# Fitting a helical minibinder to a cupin domain

The chemical problem at this site is to cover a mixed surface: greasy side chains and exposed backbone along the target's strands, bordered by loops bearing histidines, methionines and positive charges. The target is a cupin type-2 domain-containing protein from Chloroflexota, possibly just one domain of it, and the binder has 71 residues.

Target sequence: MKVQNYRQVKNIIAGSGVTMRVVAGPAEKAPNFVMRVFEIEKGSATPLHTHPWEHEIFIVSGKGVVRGAGRESPLQEGDAVTVLPGEQHSFLNTGRDIFRLICVVPLVDGKMPGMPARD

Starting binder: SEEVEELLRKLRELREVARENGFERKLRVIESMIEYLEEEGDDVEDFILWYLFILGDQLVREAEREIRRRQ

In silico complex, binder last:
């Protein structure tokens, strides 16, 4: 059993005004999921992209939207978001405070299923 | 790894483009990505490396759009 506060986890730059911390996953010898904490500054957004695995997302604090495929849905503290495999998505902070979310993605045999081509 | 070296090469080229064009916000992100990859080397986990490739692609597209707008 390992307990750590996300503020103590290495903060990785994940975009202009976007950071990511990997708070649970392979480094803790957890085989099935990766849990990440994203923090998105006012007016900033995660990259718009697709991939062949799902996200399960919980909004910890702040306000924003999830965008993709010509759609936009408002998000607030306590909302849960399912992004299905292949769904285009980006998370944008539309509020005044930090937009913080938990993102869980699956692993198969310790790896992300069907890593997409990067070209 | 080959993938880490490939991403580093791409980011170093993009860093020079950002410097030449004064893209200060992009430059800070690019430099942070380079520093992370140089520090972690082959210890970079696959899902992080994949994410950084996606971010790199976005930064290239954003830089190209901005250069075209200035023309």
């Amino acid at each position: 059993m390992k307990v750590q506060n996300y503020r103590q986890v290495k903060n990785i730059i994940a975009g202009s005004g976007v950071t990511m911390r990997v708070v649970a996953g392979p480094a803790e010898k957890a085989p099935n999921f990766v849990m990440r904490v994203f923090e998105i500054e006012k007016g900033s957004a995660t990259p718009l992209h697709t991939h062949p695995w799902e996200h399960e997302i919980f909004i910890v604090s702040g306000k924003g939207v999830v965008r993709g495929a010509g759609r936009e849905s408002p998000l607030q503290e306590g909302d849960a978001v399912t992004v299905l495999p292949g769904e285009q998505h980006s998370f944008l902070n539309t509020g005044r405070d930090i937009f913080r979310l938990i993102c869980v993605v699956p692993l198969v045999d310790g790896k992300m299923p069907g890593m997409p081509a990067r070209d | 790894s080959e993938e880490v070296e490939e991403l580093l090469r791409k980011l170093r080229e993009l860093r020079e483009v950002a410097r030449e064009n004064g893209f200060e916000r992009k430059l800070r992100v690019i430099e942070s990505m380079i520093e992370y990859l140089e520090e972690e080397g082959d210890d970079v986990e696959d899902f992080i490396l994949w994410y950084l490739f996606i971010l790199g692609d976005q930064l290239v597209r954003e830089a190209e759009r901005e250069i075209r707008r200035r023309q």

Nothing here is measured: both the structures and the changes in binding come from a computational model that evaluates predicted interfaces. Each step makes one swap in the best design so far and is judged against that design.

## Step 1: E45D

Problem: Binder Glu45 lies in the loop before helix 3. What does shortening it with E45D do?

Solution: The design ranks worse. Glu45 grazes target Pro26 and Ala27, whereas Asp makes no lasting contact. Target Arg118 trades binder Phe53 for Asp46 and Leu49, and binder Trp50 loses target Pro116. Keeping the charge is apparently not enough.

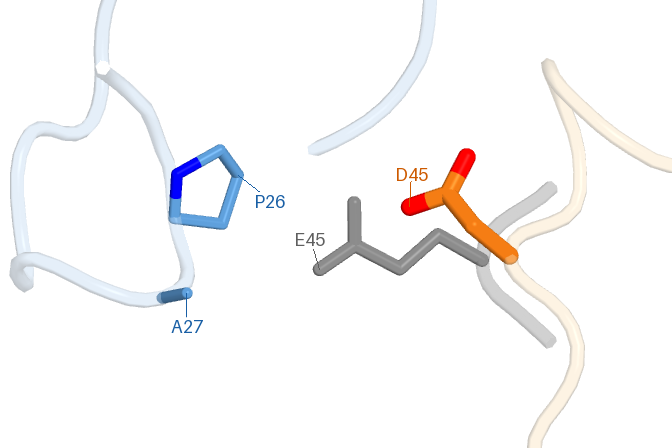
Swap E45D near target Pro26 and Ala27, with the old side chain gray, the new one orange and target residues blue. Here and below, any dashes link polar atoms that lie close in one sampled model; the description keeps to bonds found in a majority of the models.

## Step 2: E45G

Problem: What if E45G removes that side chain entirely?

Solution: Binding is predicted to weaken. The model can no longer place the binder reliably. Glu45's light contacts hardly explain this, though glycine may loosen the loop.

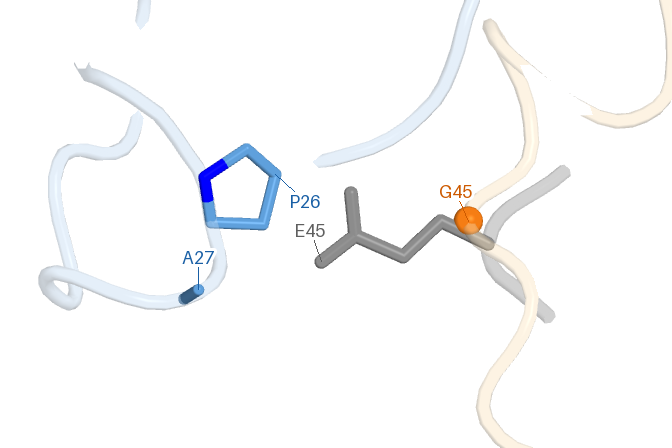
Swap E45G near target Pro26 and Ala27.

## Step 3: I48N

Problem: How does the polar swap I48N fare in binder helix 3?

Solution: It is computed to be unfavorable. Ile48 rests against target Val22, and with Asn the binding arrangement becomes uncertain. An amide probably suits this greasy patch poorly.

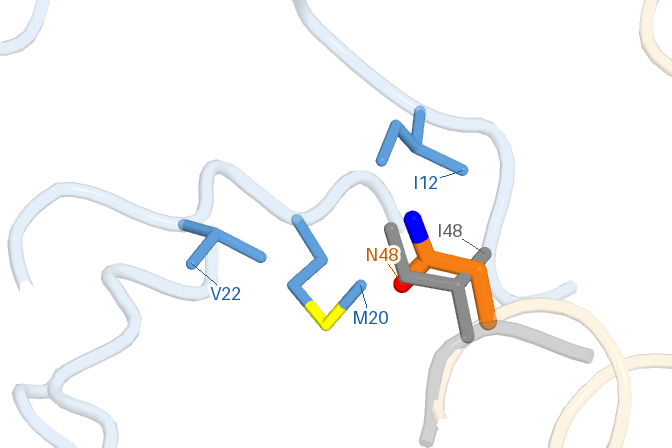
Swap I48N beside target Ile12, Met20 and Val22.

## Step 4: F53P

Problem: What follows from F53P, within binder helix 3?

Solution: The swap is predicted to impair binding. Phe53 lies against target Arg118, while the Pro variant yields no dependable complex. Proline lacks a backbone NH and likely disrupts the helix.

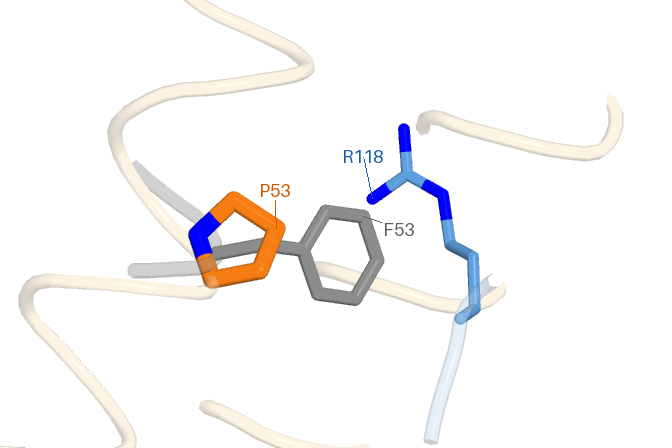
Swap F53P beside target Arg118.

## Step 5: Y51W

Problem: Y51W enlarges an aromatic side chain in binder helix 3. What is the effect?

Solution: The variant ranks worse. Like Tyr51, Trp hydrogen-bonds to the backbone of target Ala14 and touches Ala14, Met20, Phe38 and Pro47, and it adds target His49. Binder Phe47 and Ile48 gain contacts too, though Phe53 loses target Arg118. The contacts leave the result unexplained, but the larger ring may fit less comfortably.

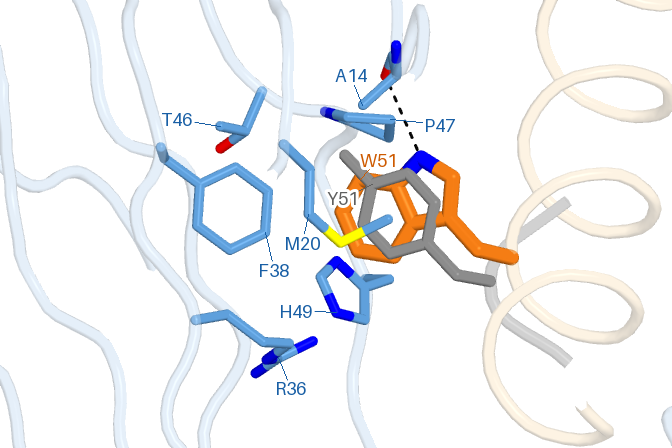
Swap Y51W among target Ala14, Met20, Phe38, Pro47 and His49.

## Step 6: Y51V

Problem: What about a smaller side chain there, with Y51V?

Solution: This design is predicted to bind far more weakly, and its placement is unreliable. Valine can neither make the tyrosine's hydrogen bond nor, presumably, fill its pocket.

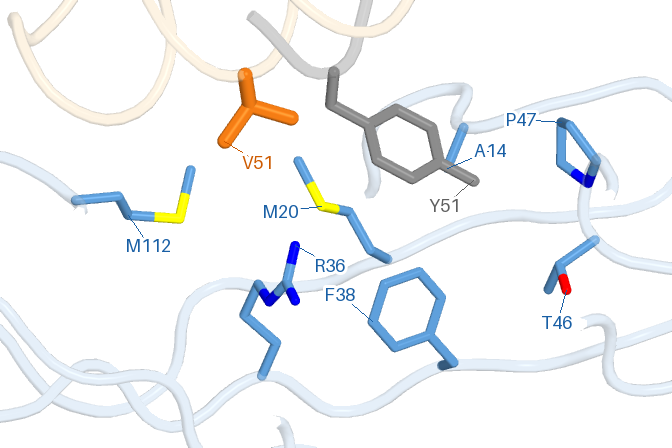
Swap Y51V among target Ala14, Met20, Phe38 and Pro47.

## Step 7: W50H

Problem: How does W50H, a smaller and more polar ring in binder helix 3, compare?

Solution: It is predicted to improve binding and is carried forward. Trp50 touches target His49, His51, Trp53, Met115 and Pro116. His50 keeps target Trp53 and Met115 and adds Met112, while binder Ile48 reaches target Met20. The compact ring may let the helix settle more closely.

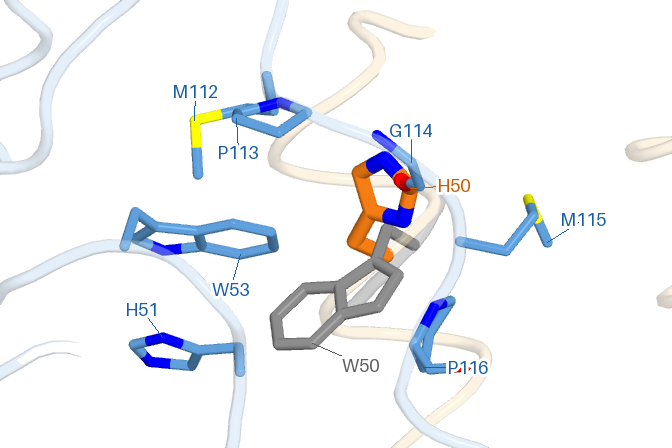
Swap W50H near target His51, Trp53, Met112, Met115 and Pro116.

## Step 8: Y51V

Problem: With binder His50 in place, how does Y51V fare?

Solution: It ranks far worse. Tyr51's hydrogen bond and ring contacts again give way to an uncertain complex, so the new neighbor does not appear to compensate.

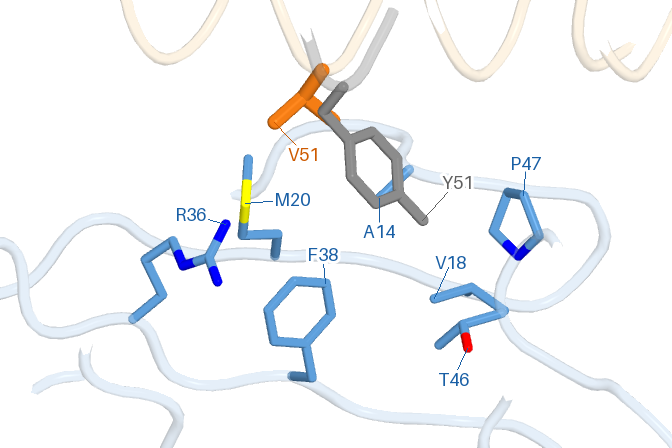
Swap Y51V among target Ala14, Val18, Met20, Phe38 and Pro47.

## Step 9: F53W

Problem: What does the larger ring of F53W do in binder helix 3?

Solution: Predicted binding is essentially unchanged, so Phe stays. In the best design so far, Phe53 has no persistent target contact, whereas Trp reaches target Arg118. That contact seems worth little, suggesting that proline's cost in step 4 lies in the backbone.

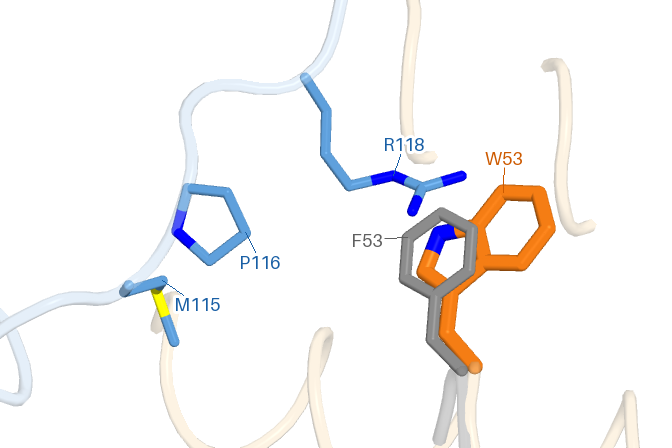
Swap F53W near target Met115, Pro116 and Arg118.

## Step 10: L55S

Problem: L55S puts a small hydroxyl side chain in binder helix 3. What happens?

Solution: The design ranks about the same, and Leu is retained. Leu55 covers target Ala14 and Gly15, while Ser hydrogen-bonds to the Ala14 backbone. Binder Met33 also reaches Ala14, but Tyr51 loses its hydrogen bond there and Val29 loses target Ser16. Gains and losses plausibly cancel.

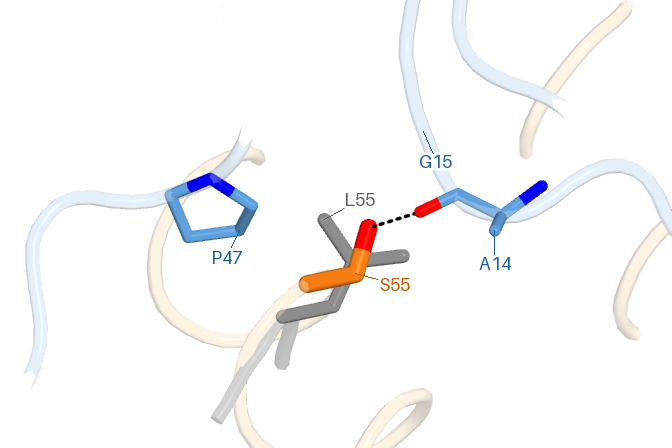
Swap L55S beside target Ala14 and Gly15.

## Step 11: F47V

Problem: What comes of trimming a ring early in binder helix 3 with F47V?

Solution: The design is predicted to bind more tightly and becomes the best design so far. Phe47 touches target Val22, Pro26, Val34 and Met112. Val keeps the last two and adds target Arg36, while binder Ile48 gains target Ile12. Less bulk may allow a snugger fit against the strands.

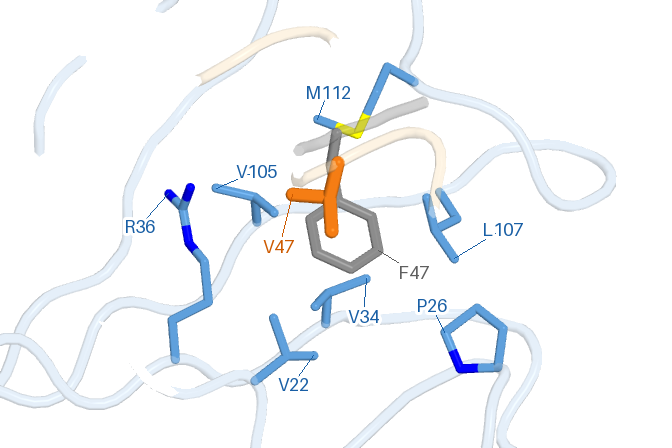
Swap F47V among target Val22, Pro26, Val34, Arg36 and Met112.

## Step 12: Y51T

Problem: Y51T offers a hydroxyl on a short side chain. How does it compare with the binder's tyrosine?

Solution: It is computed to be strongly unfavorable. Thr still touches target Ala14 and Met20 but loses Phe38, Pro47 and the backbone hydrogen bond. Binder Val29 also loses target Gly15, and Gln58 its hydrogen bond to the target Leu48 backbone. A hydroxyl seems of little use without the ring's reach.

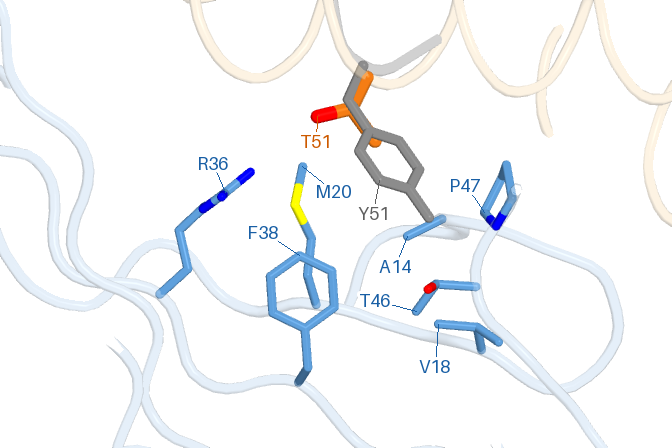
Swap Y51T among target Ala14, Met20, Phe38 and Pro47.

## Step 13: M33Q

Problem: What does M33Q do in binder helix 2?

Solution: Binding is predicted to be weaker. Met33 has no consistent target contact, and Gln only brushes target Ile13. These contacts offer no explanation, though methionine may support the binder's own packing.

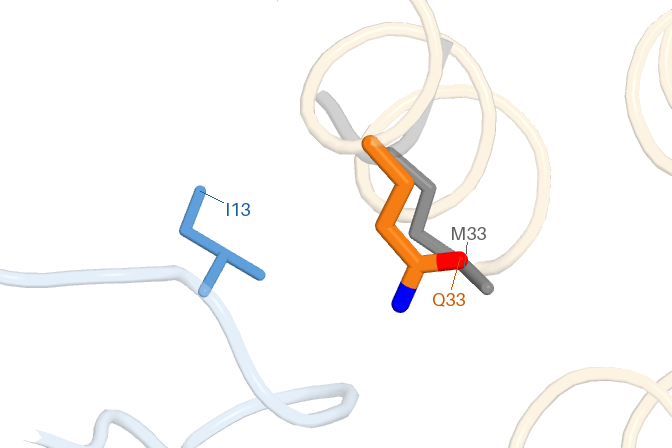
Swap M33Q near target Ile13.

## Step 14: E45N

Problem: Back in the binder's loop, how does the neutral amide of E45N fare?

Solution: It ranks worse. Glu45 now skims target Val22, Pro26 and Ala27, and Asn keeps only Val22, although binder Asp46 gains a salt bridge to target Lys111. Asp, Gly and Asn are all shorter than Glu, so reach may matter here.

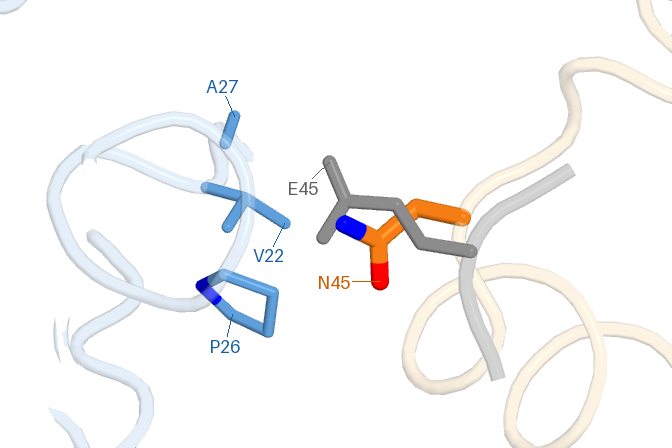
Swap E45N near target Val22, Pro26 and Ala27.

## Step 15: L55S

Problem: What does L55S do now that the binder carries Val47?

Solution: Predicted binding hardly moves, and Leu stays. Ser again trades Leu's packing for a hydrogen bond to the target Ala14 backbone, and binder Met33 reaches Ala14. Binder Tyr51 and Gln58 lose their hydrogen bonds to the target backbone, and Tyr51 loses target Pro47. This looks like another even exchange.

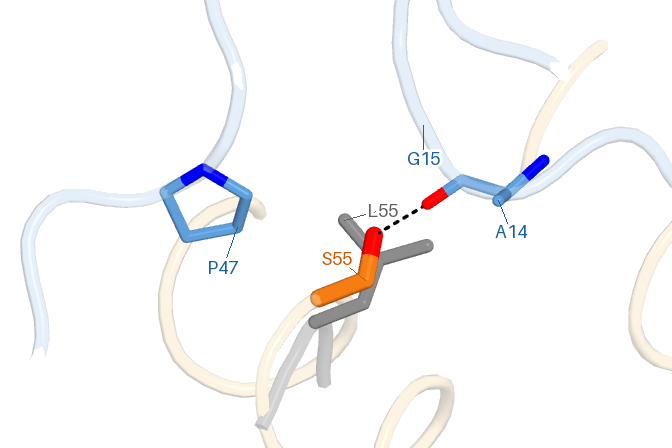
Swap L55S beside target Ala14, Gly15 and Pro47.

## Step 16: D46M

Problem: D46M replaces an acid at the start of binder helix 3 with a greasy chain. What results?

Solution: The swap is computed to be roughly neutral and is not kept. Asp46 lightly contacts target Lys111 and Met112, whereas Met nestles against target Met112 and Met115. Hydrophobic contact may offset the lost charge.

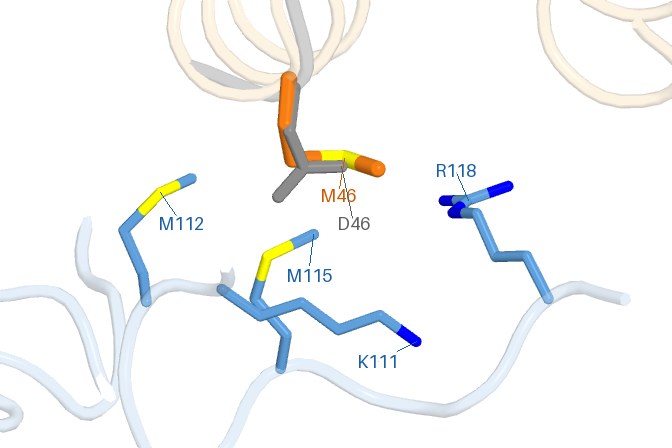
Swap D46M near target Lys111, Met112 and Met115.

## Step 17: E39I

Problem: What is the effect of removing a charge from binder helix 2 with E39I?

Solution: The ranking is about level, so Glu remains. Glu39's salt bridge to target Lys10 disappears, and Ile finds no stable partner. Binder Glu6 gains a salt bridge to target Arg118, while Gln58 loses its hydrogen bond to target Leu48. Glu39 may be dispensable because binder Glu40 also pairs with Lys10.

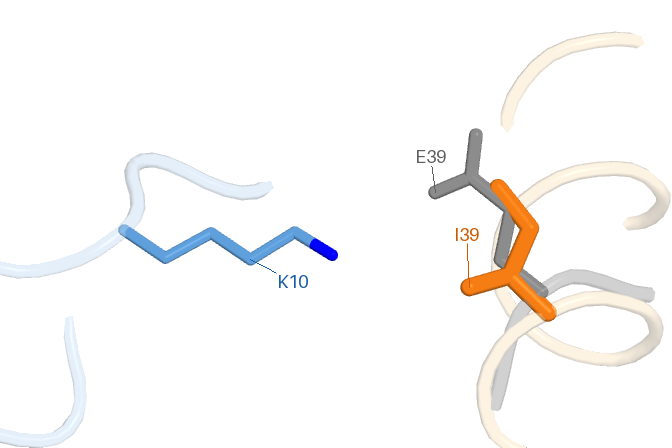
Swap E39I beside target Lys10.

## Step 18: D46K

Problem: How does reversing the charge at binder position 46 with D46K affect the design?

Solution: It is predicted to impair binding severely. Asp's slight contacts with target Lys111 and Met112 vanish, and Lys forms no lasting ones. Since neutral Met is tolerated, the likely cause is added positive charge near target Lys111 and Arg118.

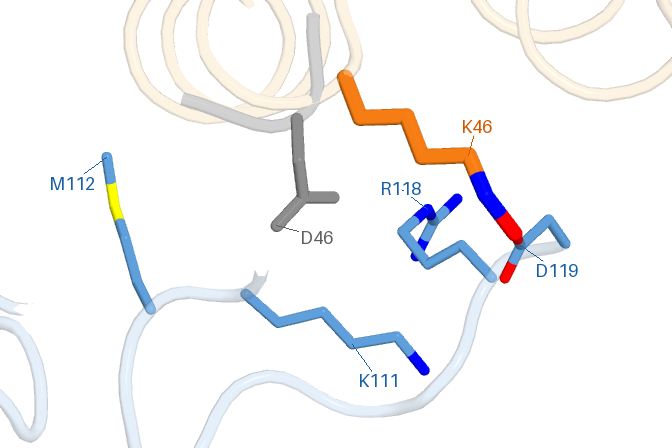
Swap D46K near target Lys111, Met112 and Arg118.

## What this target wants from a binder

The best design overall carries W50H+F47V. It ranks far better than the start, and its interface is predicted with confidence.

Final binder: SEEVEELLRKLRELREVARENGFERKLRVIESMIEYLEEEGDDVEDVILHYLFILGDQLVREAEREIRRRQ

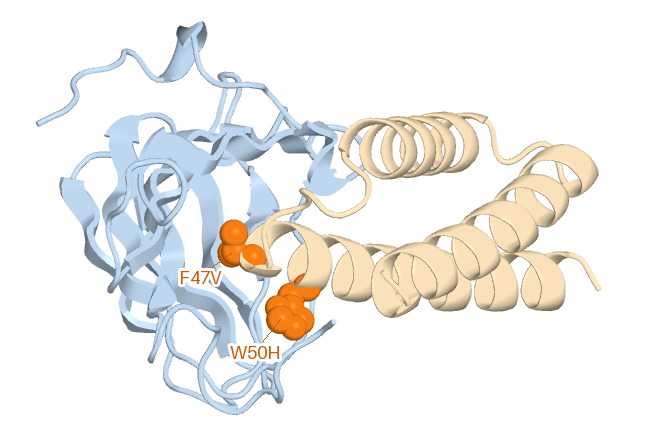
The final complex, with the target pale blue, the binder pale orange and the side chains changed by W50H+F47V as orange spheres.

The predictions favor an interface built on binder helix 3, anchored by Tyr51, which fills the pocket of target Ala14, Met20, Phe38 and Pro47 and hydrogen-bonds to the Ala14 backbone. Nearby they favor moderate size: Val47 against target Val34, Arg36 and Met112, and His50 against target Met115. Binder position 48 suits a hydrophobic side chain, with Ile spanning target Ile12, Met20 and Val22. Glu45 and Met33 are also preferred over the alternatives tried, despite little direct contact.

Binder Val29, Ser32 and Tyr36 line the target stretch from Lys10 to Ser16, Ile54 and Gln58 meet the loop around target Pro47, and binder Glu40 and Glu3 pair with target Lys10 and Arg118, respectively. None of these binder positions is tested by a swap. There is latitude for Ile at binder position 39, Met at 46, Trp at 53 and Ser at 55.

The predictions argue most strongly against a small side chain at binder position 51 and a positive charge at 46. They also disfavor Trp at 51, Asn at 48, Pro at 53, Gln at 33 and shorter residues at 45. Throughout, they appear to reward fit more than bulk or additional contacts.